# Side-chain swaps in a nanobody against YoeB

A tyrosine ends the chain of the bacterial endoribonuclease YoeB, offering a binder an aromatic ring, a hydroxyl and a free carboxylate in a single residue. It lay within the site studied here, along with a hydrophobic patch on the target's strands and the charged start of a helix. All structures and outcomes below were predicted by computation, and none was measured in an assay.

Target sequence: MKVTFTRDGWADYTSWANERATLKRINRMIEEAVRDPAVGIGKPERLSHNLSGYWSRRITDEHRLVYRVRDEELVIVQARYHY

Starting nanobody: QLQLVESGGGLVQAGGSMRLSCAASGTIDDYKVGWHRQAPGKQRELVARIFGTLTYYDDSVKGRFTISRDNTKNTVYLQMNSLKVEDTAVYYCAAEPILNTPYGPGRLIYWGQGTQVTVSS

A model of the two together, with the target as the first chain:
């Protein structure tokens, strides 16, 4: 499955560059989501029935990894709690 | 294209409550929707945002304001409790596409025209 980032998703992801443990956890979540969007660490959940194909995983108590699965593509749309 | 109309603003005494509404001209399912405010002489700042079931609040309003959405009415609400004089501002609804590209010409954000909230002591 192809991995793509939105503008916001990429900005969030790269903002973790100096937080090695957190970035490693995010990378693991992405790898697991590629295999199965619903299975893996961080308690994968659907965001809502009105946001078809959107999933969330807990990076920390505060921060979420949000991704969309469509047409063999996993799109990272958010990877940080936004102020 | 997407049009946003705010309502619910007005004058309220400190300690009071008010609910703002943001009605969209179409579906907001593919948007992050938020409330921003601009006090006189200050820059516009994000107050709260909703993205599916995920919510964000500025520290200055956390615990006092609640953002919610009605998925059947294309409407987002801001419930404001325990209002303070410093909450006085024009409040704007904003919608930003969830699927924005890293290579596009910039952020596309749709704005409402704003609704005045005035908190008197």

Residues are numbered sequentially along each chain, not by an antibody scheme. Each mutant was compared with the parent, meaning the best design up to that point.

## CDR2 and the target's tail

The first mutant changed binder glycine 52 to tryptophan, at a CDR2 position that only grazed target Leu51. It ranked far worse, and the calculation could not place it reliably on the target. The large indole probably found no room, or the loop needed a backbone shape that glycine adopts easily.

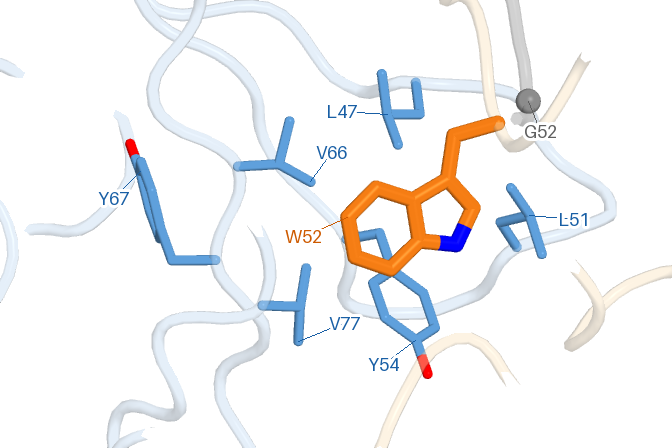
Glycine 52 to tryptophan, overlaid on the parent's pose near target Leu47, Leu51 and Tyr54, with the old side chain gray, the new one orange and target residues blue. These views use one predicted model apiece and draw its polar contacts as dashes; the text counts only contacts that most of the models share.

Also in CDR2, arginine 49 to glutamine replaced a side chain in marginal contact with target His82. The calculation strongly disfavored this swap and gave no dependable complex. So faint an original contact did not explain so large a loss.

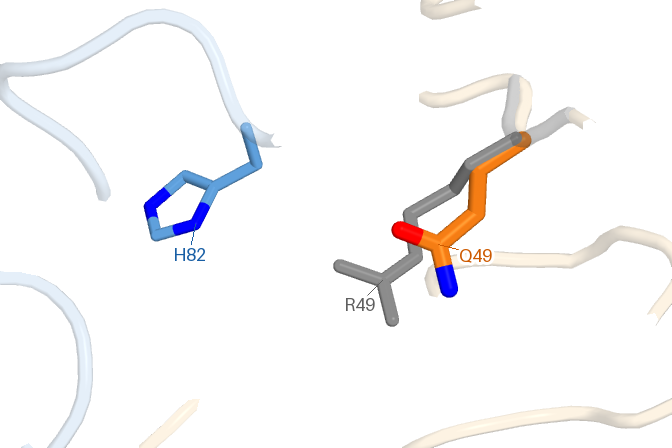
Arginine 49 to glutamine, overlaid on the parent's pose beside target His82.

The next mutant combined arginine 49 to histidine, beside target His82, with glycine 104 to serine in CDR3, where the backbone had hydrogen-bonded to target Arg7. It ranked better and became the parent.

Binder His49 and Ser104 only brushed the target, but contacts shifted around them. Binder Asp30 gained a hydrogen bond to target Tyr54, binder Asn100 packed against target Asp8, and the backbone of binder Gly106 bonded to target Arg7. Losses included the salt bridge from binder Lys32 to target Asp8 and the bond from binder Thr53 to the backbone of target Leu47. The loops may have settled into a better fit, though this mutant could not separate the two swaps.

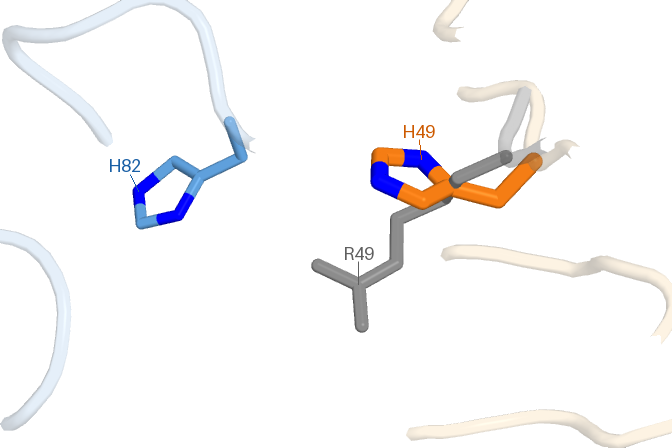
Arginine 49 to histidine, shown with target His82.

Binder tyrosine 57 to methionine removed a CDR2 ring that, in this parent, scarcely reached target Tyr81. The ranking was essentially unchanged, and the parent was kept. Methionine made equally little contact, suggesting that this side chain contributed little to the interface.

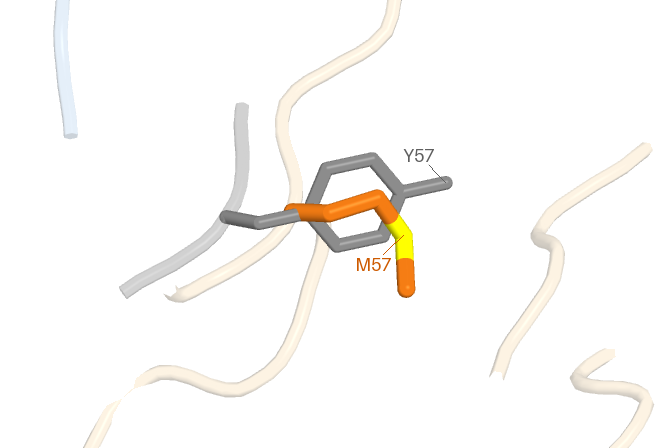
Tyrosine 57 to methionine, with no target residue near enough to be drawn.

## The helix edge and the leucine patch

In CDR3, glycine 106 to aspartate altered a residue whose backbone hydrogen-bonded to target Arg7. The mutant ranked about level with the parent and was not carried forward. Binder Asp106 lost that bond and formed no salt bridge in its place. An acid near an arginine does not necessarily pair with it, because the geometry must also suit.

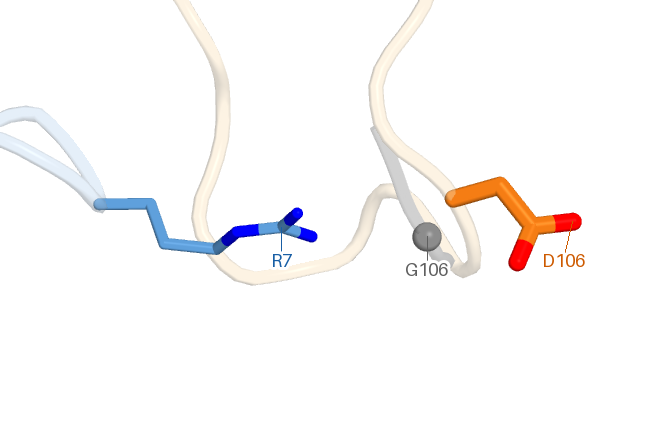
Glycine 106 to aspartate, shown with target Arg7.

Leucine 54 to phenylalanine enlarged a CDR2 side chain that rested against target Leu47. The calculation disfavored it. The ring kept that contact and also reached target Ser56, Arg64 and Val66, while binder Phe51 gained packing on target Leu51. These additions did not account for the result, although the bulkier ring may have crowded its polar neighbours.

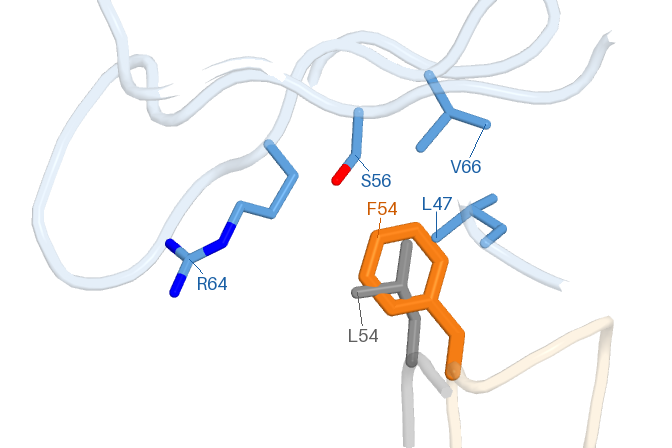
Leucine 54 to phenylalanine among target Leu47, Ser56, Arg64 and Val66.

## The aromatic tail and the strand surface

One mutant paired tyrosine 56 to threonine in CDR2 with isoleucine 98 to proline in CDR3. The tyrosine had lain against target Tyr81, His82 and the terminal Tyr83, and the isoleucine against target Tyr54 and Val77. The pair ranked far worse, with no trustworthy binding geometry. Proline may have distorted CDR3, since it restricts the backbone and lacks an amide hydrogen, but the loss could not be assigned to either swap.

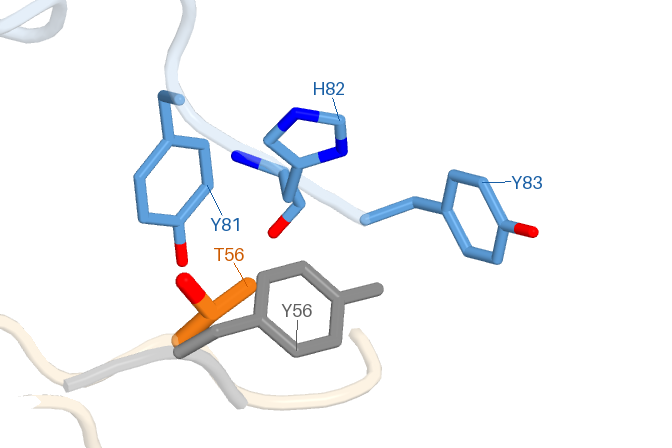
Tyrosine 56 to threonine, overlaid on the parent's pose with target Tyr81, His82 and Tyr83.

Another joined tyrosine 56 to phenylalanine, at the same contact with the target's tail, with leucine 99 to valine, where the binder had packed against target Arg68. This combination was heavily disfavored, and no convincing complex emerged. Both swaps were chemically conservative, one removing a hydroxyl and the other shortening a side chain. Valine may have lacked the reach to cover the arginine's aliphatic stem, but it was not tested alone.

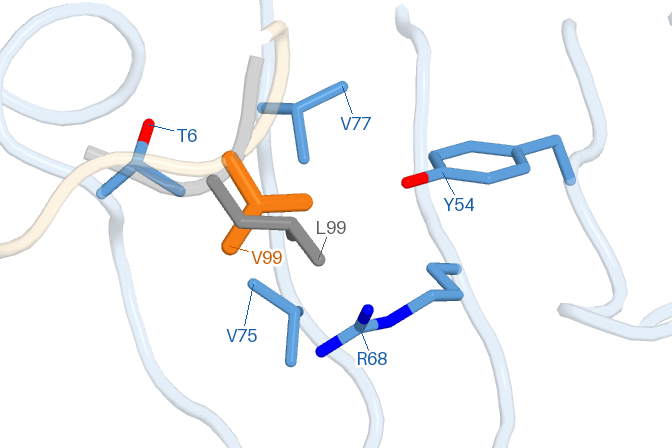
Leucine 99 to valine near target Thr6, Tyr54, Arg68, Val75 and Val77.

Binder isoleucine 98 to valine trimmed one carbon from the side chain lying on target Tyr54 and Val77. The calculation favored this mutant, making it the new parent. Valine stayed against Tyr54 and gave up Val77. The gain belonged to this swap alone, perhaps because a smaller branched residue let CDR3 sit more comfortably.

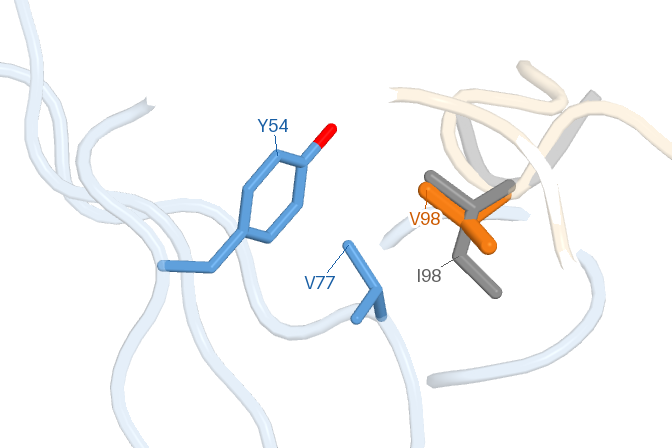
Isoleucine 98 to valine, shown with target Tyr54 and Val77.

## The two ends of the target chain

Binder tyrosine 56 to serine came together with asparagine 100 to aspartate. The tyrosine had covered the target's last residues, while the asparagine, in CDR3, had hydrogen-bonded to the backbone of target Arg7 and Asp8 and to the Asp8 side chain. The mutant ranked better, and both swaps were carried forward.

Binder Ser56 packed against target Tyr81 and hydrogen-bonded to it, and binder Asp58 now did the same with target Tyr83. Binder Asp100 left target Asp8, kept a bond to the Arg7 backbone and lay against target Thr6. Farther away, binder Asp29 met target Ser52. Removing the large ring may have let the tail approach new polar partners, although either swap could have supplied the gain.

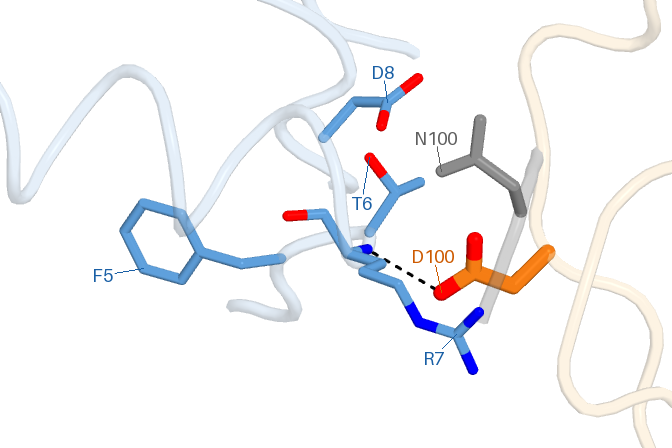
Asparagine 100 to aspartate beside target Phe5, Thr6, Arg7 and Asp8.

Within CDR3, aspartate 100 to glutamate was then combined with proline 105 to tryptophan. The aspartate had touched target Thr6 and the Arg7 backbone, and the proline's backbone had accepted a hydrogen bond from Arg7. The result ranked far below the parent. Binder Glu100 kept its predecessor's contacts and added a salt bridge to target Arg7, but binder Trp105 found no stable partner. Losing the proline's bond and rigidity plausibly outweighed the new charge pair, though the longer acid may also have carried a cost.

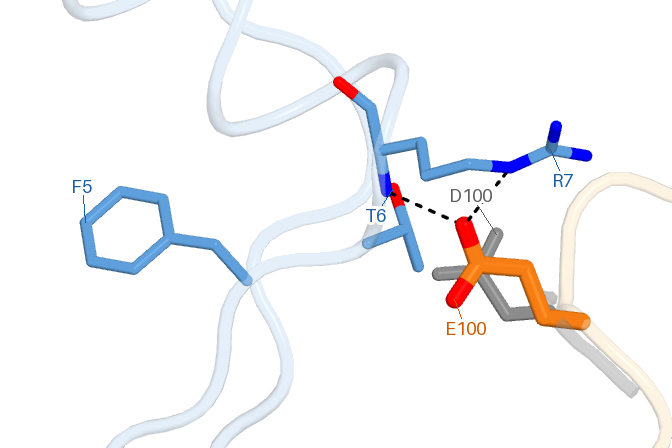
Aspartate 100 to glutamate beside target Phe5, Thr6 and Arg7.

## The hydrophobic face

The following mutant carried lysine 32 to arginine in CDR1 and leucine 54 to glycine in CDR2. The lysine had only skimmed target Gln78, whereas the leucine had packed against target Leu47. It was strongly disfavored and could not be positioned with confidence. Glycine removed a hydrophobic side chain and probably loosened the loop, but the arginine's share remained unknown.

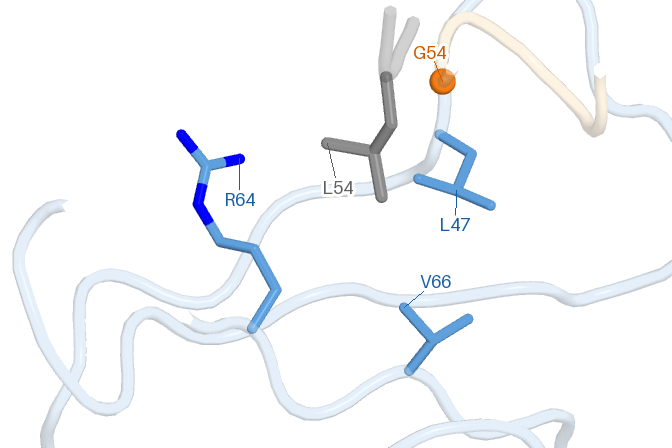
Leucine 54 to glycine near target Leu47, Arg64 and Val66.

In CDR3, leucine 99 to glycine removed the side chain resting on target Arg68, and isoleucine 109 to valine altered one with no lasting target contact. Together they ranked far worse. Binder Gly99 merely grazed target Thr6, and binder Val109 remained out of contact. Binder Val98 shifted from target Tyr54 to Val77, and binder Asp100 lost its packing on target Thr6. A new salt bridge from binder Asp30 to target Arg68 did not compensate. The pattern suggested, without proving, that the leucine helped hold CDR3 in place.

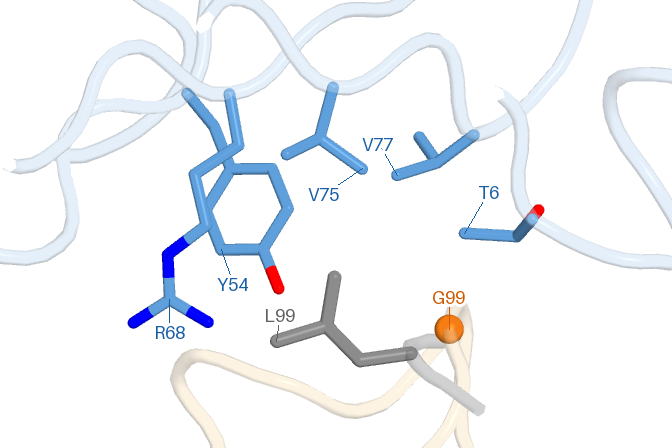
Leucine 99 to glycine near target Thr6, Tyr54, Arg68, Val75 and Val77.

Binder phenylalanine 51 to isoleucine was paired with glycine 106 to asparagine. The CDR2 ring had spanned target Leu47, Tyr54 and Val66, while the glycine by now hardly met target Arg7. The calculation disfavored the pair by a wide margin.

Binder Ile51 made only glancing contact with target Leu47 and Gln78, and binder Asn106 held no steady contact. Salt bridges formed from binder Asp30 and Lys32 to target Arg68 and Asp8, respectively, but CDR1 lost packing on target Ser52 and Tyr54. The likeliest cause was that isoleucine could not cover the patch as the broad ring had.

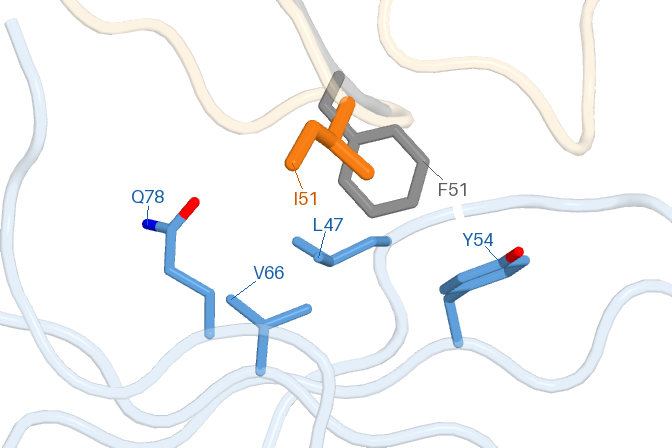
Phenylalanine 51 to isoleucine among target Leu47, Tyr54, Val66 and Gln78.

## Around target His82 and Tyr54

Binder histidine 49 to arginine restored the starting residue, replacing a histidine that in this parent hydrogen-bonded to the backbone of target His82. The reversion ranked worse. Arginine lost that bond, and binder Ser56 lost its own to target Tyr81 while gaining packing on target Tyr83. This isolated a predicted advantage for histidine, whose compact polar ring probably suited the tail better than a long, flexible side chain.

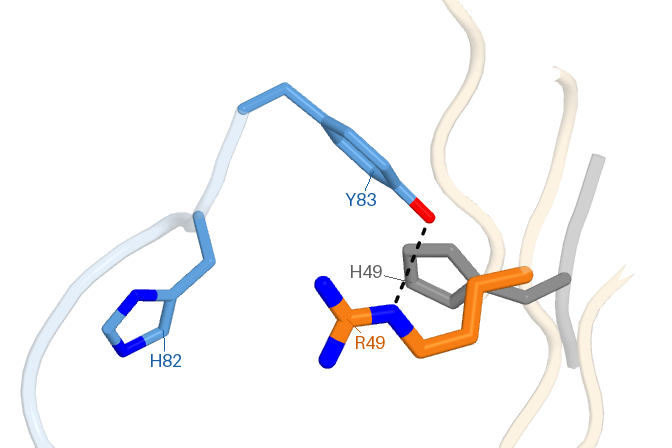
Histidine 49 to arginine, shown with target His82 and Tyr83.

In CDR1, aspartate 30 to phenylalanine replaced a residue that both packed against target Tyr54 and hydrogen-bonded to it. The mutant ranked far worse and yielded no reliable complex. A phenyl ring cannot take a carboxylate's place in such a bond, and its bulk may also have obstructed the interface.

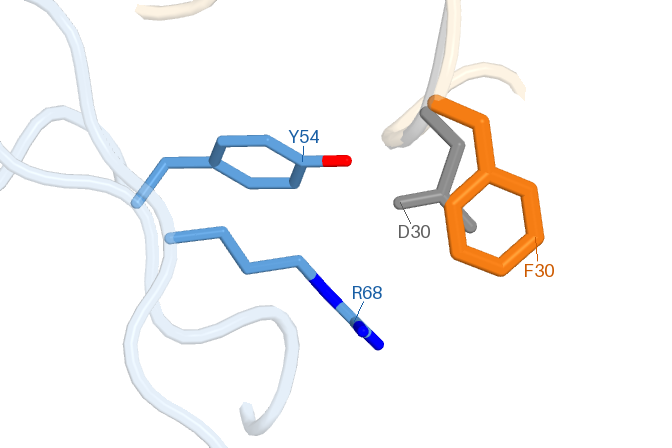
Aspartate 30 to phenylalanine, overlaid on the parent's pose with target Tyr54 and Arg68.

Binder phenylalanine 51 to leucine exchanged the ring on target Leu47, Tyr54 and Val66 for an aliphatic side chain. This swap was strongly disfavored, leaving the binding geometry uncertain. Because it was made alone, it indicated that hydrophobicity was not enough here and that the ring's size or flatness probably mattered.

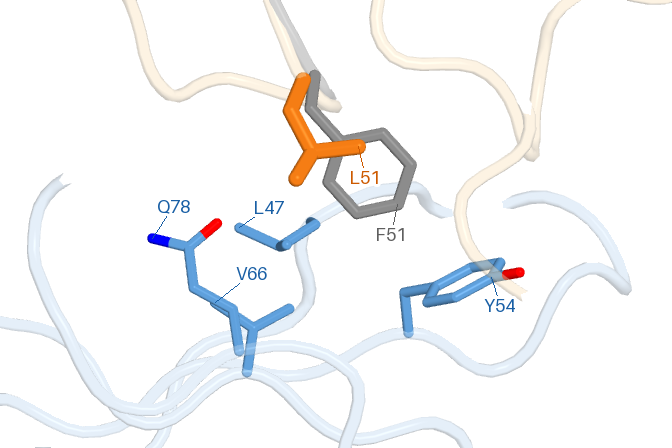
Phenylalanine 51 to leucine, overlaid on the parent's pose with target Leu47, Tyr54, Val66 and Gln78.

## The whole interface

The best design carried arginine 49 to histidine, tyrosine 56 to serine, isoleucine 98 to valine, asparagine 100 to aspartate and glycine 104 to serine. It ranked far better than the start, and its interface was predicted with moderate confidence.

Final nanobody: QLQLVESGGGLVQAGGSMRLSCAASGTIDDYKVGWHRQAPGKQRELVAHIFGTLTSYDDSVKGRFTISRDNTKNTVYLQMNSLKVEDTAVYYCAAEPVLDTPYSPGRLIYWGQGTQVTVSS

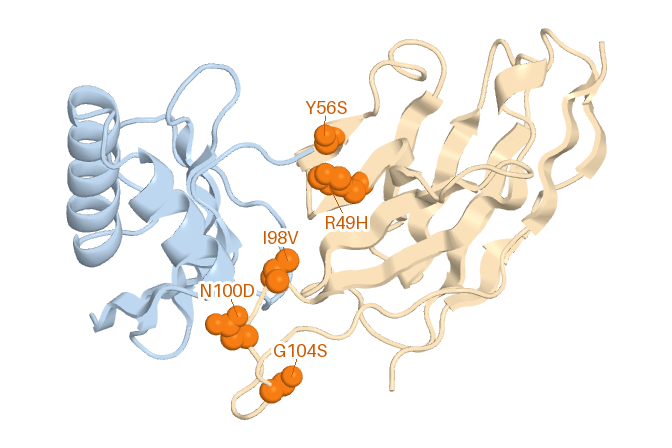
The final complex, with the target pale blue, the binder pale orange and side chains that differ from the start as orange spheres.

The predictions favored a closely sized hydrophobic centre on the binder. It consisted of an aromatic ring at position 51 over target Leu47, Tyr54 and Val66, leucine at 54 against Leu47, valine at 98 against Tyr54, and leucine at 99 along Arg68.

Around that centre they favored compact polar residues. Binder Asp30 bonded to target Tyr54, while binder His49, Ser56 and Asp58 engaged target His82, Tyr81 and Tyr83, respectively. At the helix, binder Asp100 and the Pro105 backbone held target Arg7, and binder Arg107 paired with target Asp8. Support for binder Ser56, Leu99, Asp100, Ser104 and Pro105 came only from paired swaps, and Asp58 and Arg107 were never varied.

The calculation disfavored bulky rings at binder positions 30, 52 and 54, aliphatic replacements at 51, and glutamine or arginine at 49. It also disfavored mutants that included glycine at 54 or 99, proline at 98 or tryptophan at 105. Added contacts and salt bridges did not by themselves improve predicted binding.